User: What surface does this nanobody cover on its target, a resolvase HTH domain-containing protein from Euryarchaeota?

Target: MKKIIAKNKKDLIKKLRTELSNNDEKIYINMRPSVDIMVEVLEHAPNVKYILCPKSLYAITSIRVKKALERVGVLLVPFGEGAGRPNKYDEETVGKLKKMYELGVPVKEISKSLKIPLRTVYHIANQEDFISEKQLLS

Starting nanobody: QVQLVESGGALVQPGGSLRLSCAASGFTIGGGYLRWYRQAPGKEREWVAGMFTALGALSYEDSVKGRFTISRDDARNTVYLQMNSLKPEDTAVYYCNVKYGGNYWGQGTQVTVSS

Expert: It covers a largely helical patch, where the target's hydrophobic Val35, Val39, Leu42, Val65, Ala68 and Val72 lie alongside charged Glu43, Arg64 and Arg71. All structures and effects on binding here are computed, not measured, and reflect how a structure prediction model judges the interface. Nanobody numbering simply runs along the chain.

User: The first step gives the nanobody leucine in place of Tyr33, isoleucine in place of Leu55 and tryptophan in place of Lys99. What happens?

Expert: Tyr33 rests on the target's Leu42, Leu55 on Arg64, Val65 and Ala68, and Lys99 on Leu42 and Val72. The combination is strongly disfavored by the calculation. No reliable pose emerges, so contacts cannot explain why.

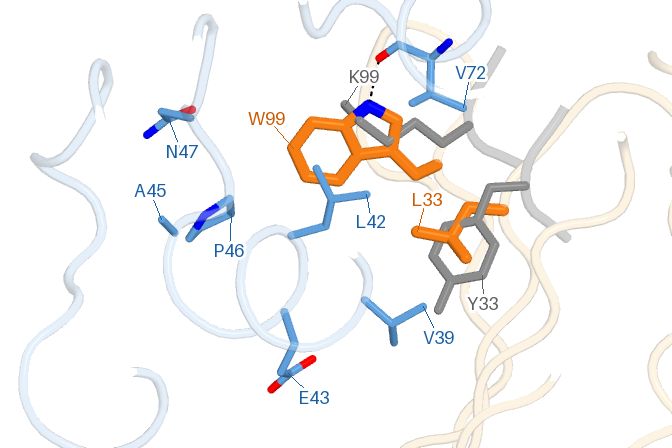
Tryptophan in place of Lys99 and leucine in place of Tyr33, with old side chains gray, new ones orange and target residues, including Leu42 and Val72, blue. Throughout, dashed lines are the polar contacts of just the one model drawn; the text counts only contacts that most of the models share.

User: Back on the starting design, what about tyrosine in place of Ser59, arginine in place of Lys99 and alanine in place of Gly101?

Expert: Lys99 lies against the target's Leu42 and Val72, while Ser59 grazes Val35, Asp36 and Val39, and Gly101 grazes Arg71. This is predicted to be very harmful. The nanobody's placement becomes uncertain, and no single swap can be blamed.

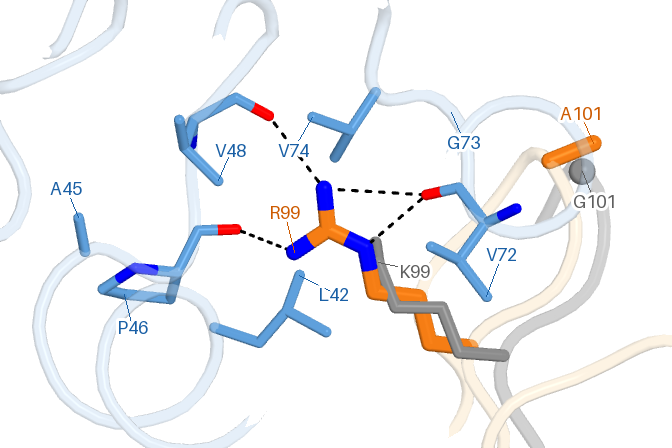
Arginine in place of Lys99 and alanine in place of Gly101, with target Leu42 and Val72.

User: And tryptophan in place of Tyr33, leucine in place of Phe52 and glycine in place of Ala54?

Expert: Tyr33 meets the target's Leu42, and Phe52 covers Val35, Met38, Val39 and Leu42. Ala54 touches Arg71 and hydrogen-bonds through its backbone to Arg64. The calculation disfavors these heavily, giving no dependable pose. Shrinking the side chain at 52 may cost hydrophobic coverage.

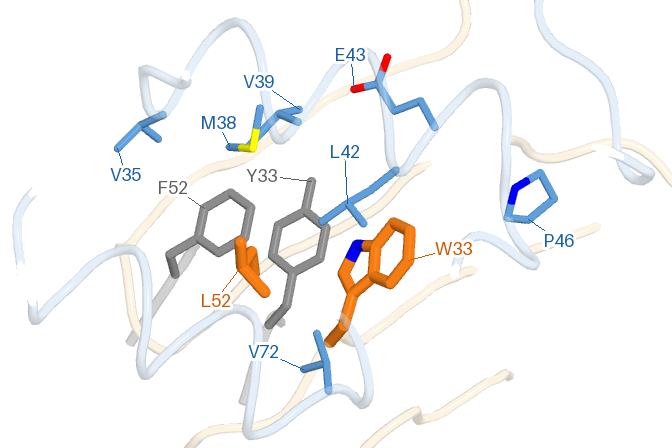
Tryptophan in place of Tyr33 and leucine in place of Phe52, with target Val39 and Leu42.

User: How about methionine in place of both Phe52 and Leu55, with asparagine in place of Tyr100?

Expert: Phe52 and Leu55 span the target's hydrophobic patch from Leu42 to Ala68, and Tyr100 just brushes Arg71. The step is predicted to be very harmful, so the starting design stays. The binding mode is unresolved; flexible methionines may define the fit less well.

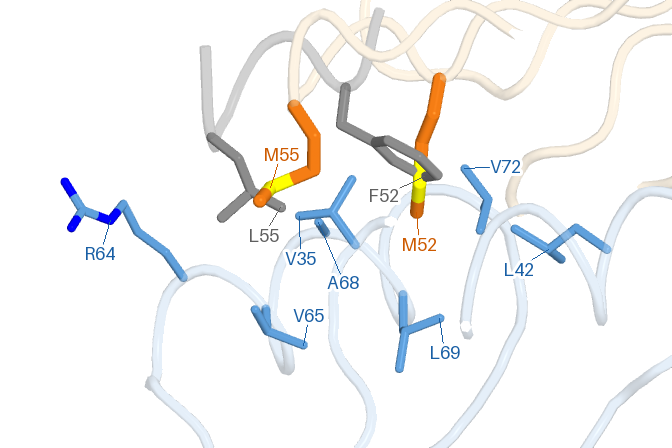
Methionine in place of Phe52 and Leu55, with target Leu42, Val65 and Ala68.

User: Next comes leucine in place of Tyr33, aspartate in place of Ala54 and arginine in place of Lys99.

Expert: Tyr33 and Lys99 share the target's Leu42, Lys99 also reaches Val72, and Ala54 meets Arg64 and Arg71. This set is favored by the calculation and becomes the current lead.

The pose shifts. Leu33 touches Leu42 and Val72, while Asp54 keeps the backbone bond and adds a salt bridge to Arg71. Arg99 hydrogen-bonds to the target backbone at Pro46, Val48, Val72 and Gly73, and the nanobody's Arg35 now does so at Leu42 and Pro46. Arginine's several donors suit exposed carbonyls, which probably helps. Yet Leu33 and Arg99 each appeared in a disfavored step, so context matters.

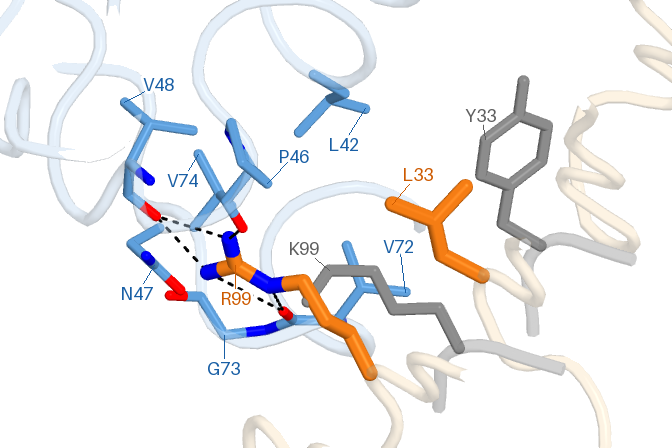
Arginine in place of Lys99 and leucine in place of Tyr33, with target Leu42, Pro46 and Val72.

User: On that lead, what about isoleucine in place of Leu33, asparagine in place of Arg35 and tryptophan in place of Phe52?

Expert: Leu33 touches the target's Leu42 and Val72, Arg35 bonds to the Leu42 and Pro46 backbone, and Phe52 now sits on Leu42, Ala68, Leu69 and Val72. The calculation strongly disfavors the change. Ile33 keeps both contacts and Trp52 remains on hydrophobic surface, but Asn35 holds nothing steadily, and Arg99 loses target Gly73. Asparagine is probably too short to reach.

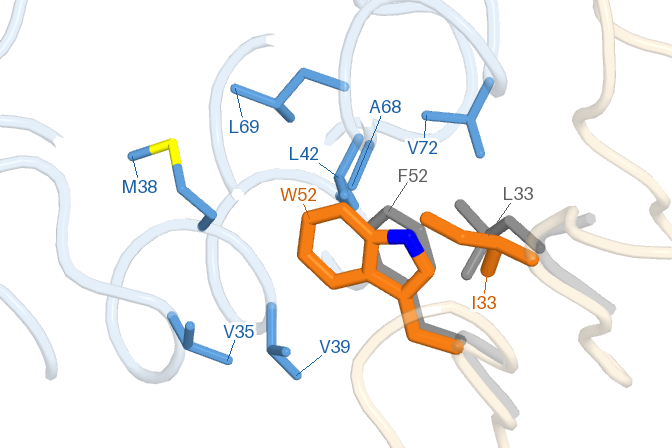
Tryptophan in place of Phe52 and isoleucine in place of Leu33, with target Leu42 and Val72.

User: Suppose we take methionine in place of Arg35 and tyrosine in place of Phe52.

Expert: Arg35 bonds to the target backbone, and Phe52 occupies the patch between Leu42 and Val72. The pair is predicted to be very harmful, with no trustworthy pose. Methionine has length but cannot donate arginine's hydrogen bonds, a plausible cause.

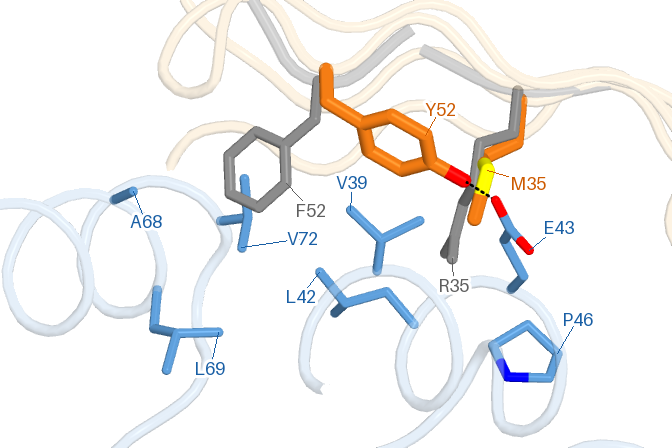
Tyrosine in place of Phe52 and methionine in place of Arg35, with target Leu42, Pro46 and Ala68.

User: What of phenylalanine in place of Arg35, isoleucine in place of Leu55 and glycine in place of Arg99?

Expert: Both arginines grip the target's backbone, while Leu55 contacts its Val35, Arg64, Val65 and Ala68. This step is heavily disfavored by the calculation. The complex is left undetermined, perhaps because both sets of side-chain donors vanish together.

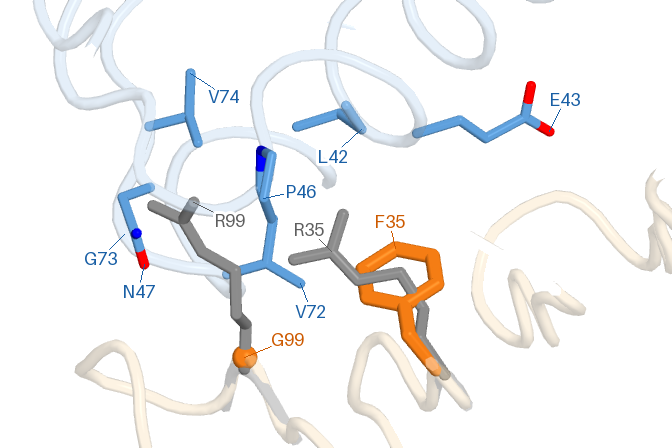
Glycine in place of Arg99 and phenylalanine in place of Arg35, overlaid on the earlier pose, with target Pro46 and Val72.

User: And aspartate in place of Leu55, with glutamate in place of both Tyr100 and Gly101?

Expert: Leu55 lies among the target's Val35, Val65 and Ala68, beside Arg64. Tyr100 skims Arg71 and Val72, and Gly101 bonds backbone to backbone with Arg71. The three acids are predicted to be very harmful, and no convincing pose results. Despite the nearby target arginines, a charge at 55 may be costly to bury.

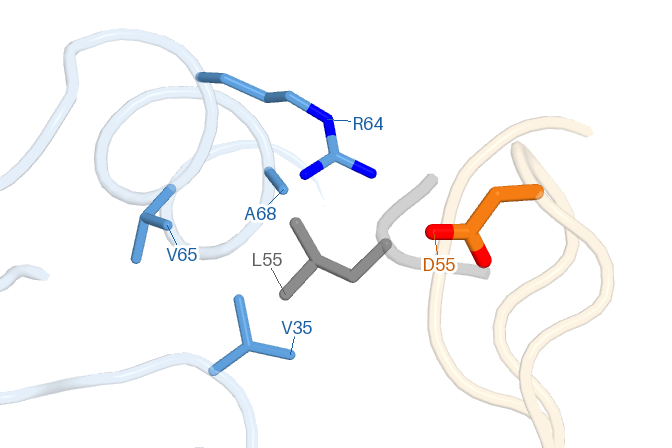
Aspartate in place of Leu55, overlaid on the earlier pose, with target Val35, Arg64, Val65 and Ala68.

User: How does tyrosine in place of Phe52 fare with leucine in place of both Asp54 and Arg99?

Expert: Phe52 covers the target's hydrophobic patch, Asp54 pairs with Arg71, and Arg99 bonds to the backbone around Pro46 and Val72. The calculation disfavors this by a wide margin and settles on no clear pose. Leucine side chains can form neither salt bridges nor hydrogen bonds, which may be why.

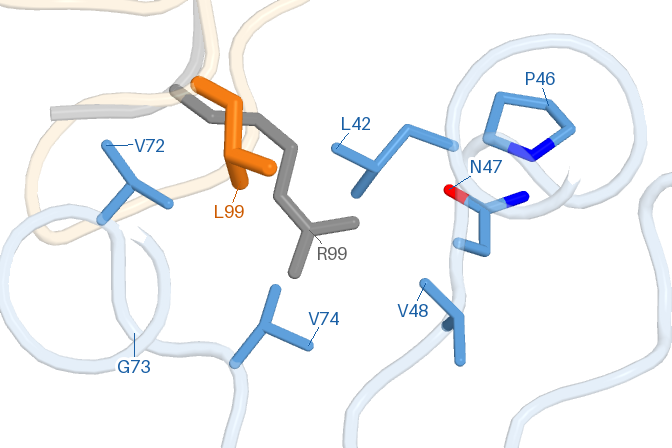
Leucine in place of Arg99, with target Pro46, Val48, Val72 and Gly73.

User: What about tyrosine in place of Phe52 with glutamate in place of Thr53?

Expert: Phe52 touches the target's Leu42, Ala68, Leu69 and Val72, while Thr53 has no lasting contact. This is predicted to be helpful, and both swaps enter the current lead.

Tyr52 rests on Ala68 and Val72 and hydrogen-bonds to the Ala68 backbone. The nanobody's Leu55 leaves target Arg64 and Val65 and, with Ala57, picks up Val39. Glu53 has no lasting partner, so contacts don't explain its role. Tyrosine is evidently tolerated, which casts suspicion on its companions in the earlier steps.

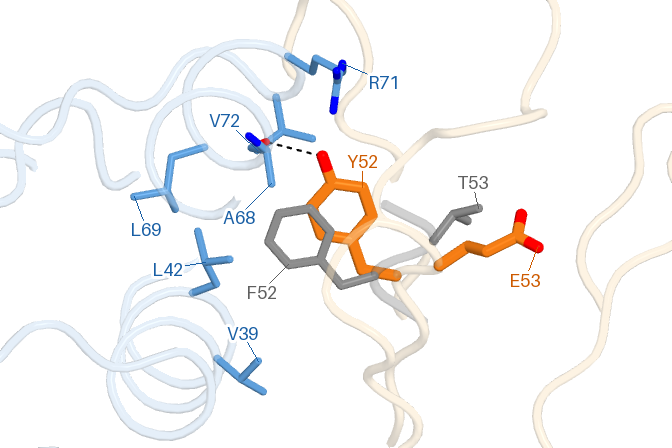
Tyrosine in place of Phe52 and glutamate in place of Thr53, with target Ala68 and Val72.

User: From there, what about phenylalanine in place of Tyr52, arginine in place of Ser59 and lysine in place of Tyr100?

Expert: Tyr52 bonds to the target's Ala68, Ser59 now hydrogen-bonds to Glu43, and Tyr100 hardly reaches Arg71. The calculation favors this step, and all three swaps carry forward.

Phe52 regains target Leu42, and Lys100 makes only glancing contact. Arg59 lies against Val39 and forms salt bridges with Glu40 and Glu43. That pairing plausibly outweighs repulsion from the target's nearby Arg17, and the hydroxyl at 52 looks dispensable.

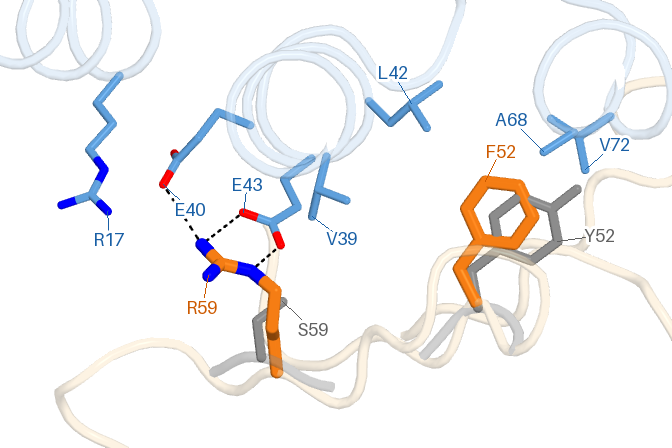
Phenylalanine in place of Tyr52 and arginine in place of Ser59, with target Glu40, Leu42 and Glu43.

User: Then threonine in place of Leu33, leucine in place of Arg59 and lysine in place of Arg99?

Expert: Leu33 contacts the target's Leu42 and Val72, Arg59 its two glutamates, and Arg99 its backbone. A large harmful effect is predicted, with no credible pose. Leucine cannot pair with acids, and lysine offers fewer donors than arginine; either could contribute.

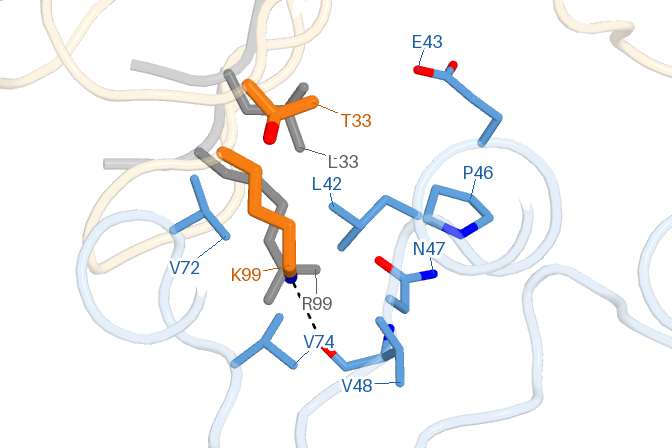
Lysine in place of Arg99 and threonine in place of Leu33, with target Leu42, Pro46 and Val72.

User: And lysine in place of both Phe52 and Arg59, with tyrosine in place of Ala57?

Expert: Phe52 sits on the target's Leu42, Ala68 and Val72, Ala57 on Val39, and Arg59 by Glu40 and Glu43. The set is strongly disfavored by the calculation. Lys59 keeps both salt bridges and Tyr57 adds a hydrogen bond to Glu43, but Lys52 retains only Val72, and Asp54 loses its bridge to Arg71. A charge on the hydrophobic patch is the likeliest problem.

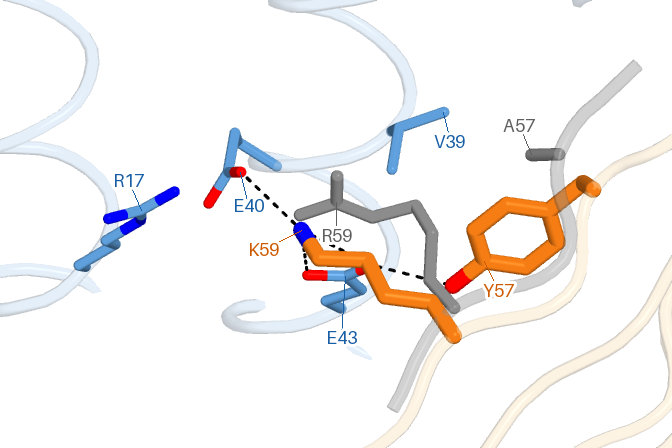
Lysine in place of Arg59 and tyrosine in place of Ala57, with target Val39, Glu40 and Glu43.

User: What about valine in place of Arg35, aspartate in place of Gly56 and phenylalanine in place of Gly102?

Expert: Arg35 bonds to the target's Leu42 and Pro46, while Gly56 grazes Arg64 and Gly102 grazes Val72. These swaps are predicted to be harmful. Asp56 gains a salt bridge to Arg64, but Val35 and Phe102 find no stable contact, and the nanobody's Tyr37, Arg99 and Trp105 each lose a hydrogen bond. Arg35 may support that wider network.

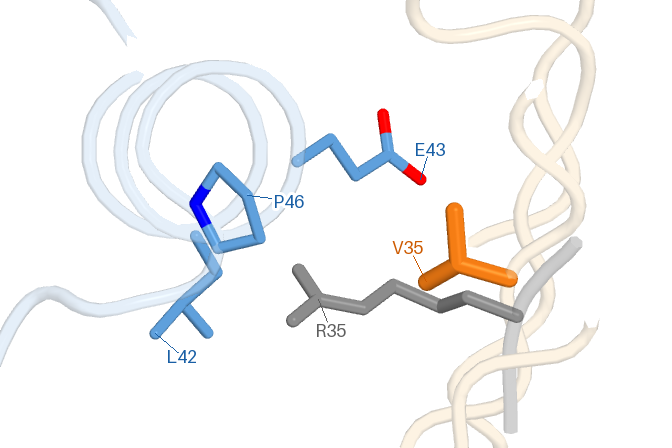
Valine in place of Arg35, with target Leu42, Glu43 and Pro46.

User: And tryptophan in place of Phe52, glutamine in place of Arg99 and aspartate in place of Gly102?

Expert: Phe52 covers the target's Leu42, Ala68 and Val72, Arg99 bonds to the backbone around Pro46 and Val72, and Gly102 skims Val72. The calculation disfavors this. Trp52 extends to Val39 and Leu69, but Gln99 bonds only to Val72, and Asp102 has no regular partner. Broader packing apparently cannot repay the lost hydrogen bonds.

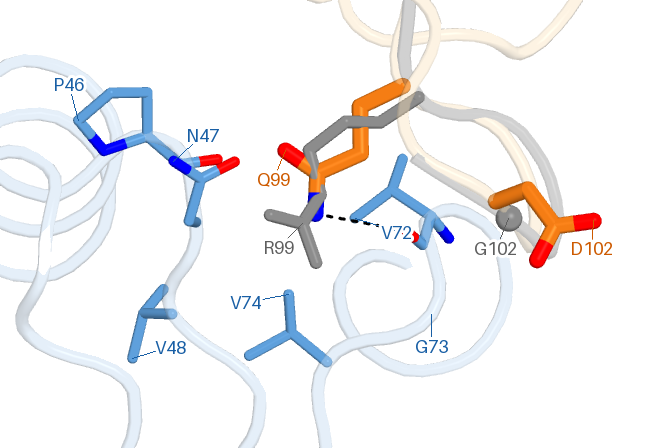
Glutamine in place of Arg99 and aspartate in place of Gly102, with target Pro46, Val48 and Val72.

User: Which design comes out best?

Expert: The current lead, strongly favored over the start and with a confidently predicted interface, carries Leu33, Glu53, Asp54, Arg59, Arg99 and Lys100.

Final nanobody: QVQLVESGGALVQPGGSLRLSCAASGFTIGGGLLRWYRQAPGKEREWVAGMFEDLGALRYEDSVKGRFTISRDDARNTVYLQMNSLKPEDTAVYYCNVRKGGNYWGQGTQVTVSS

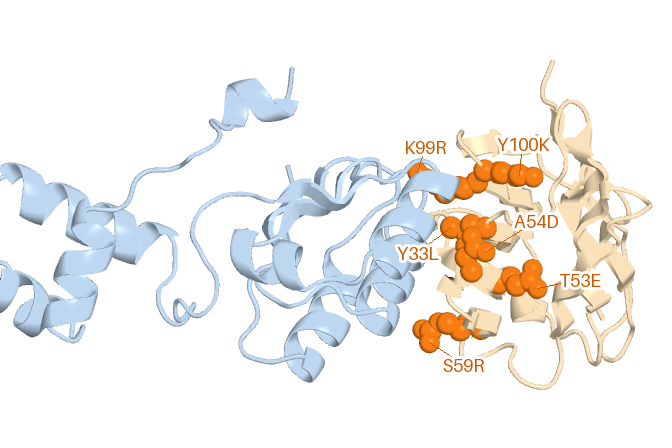
The whole final complex, with the target pale blue, the nanobody pale orange and side chains differing from the start as orange spheres.

User: What does this target want from a binder?

Expert: Every step combines swaps, so individual roles are inferred. The predictions favor a hydrophobic center, with binder Leu33, phenylalanine or tyrosine at 52, and Leu55 covering the target's surface around Leu42, Ala68 and Val72. Beside it, they favor arginines at binder positions 35 and 99, donating hydrogen bonds to the target backbone around Pro46 and Val72. At the edges they favor complementary charges: binder Asp54 against target Arg71, and a long basic side chain at 59 against Glu40 and Glu43.

They argue against charges at binder positions 52 and 55, and against giving up Arg35 or Arg99, even when a salt bridge or more packing is gained elsewhere.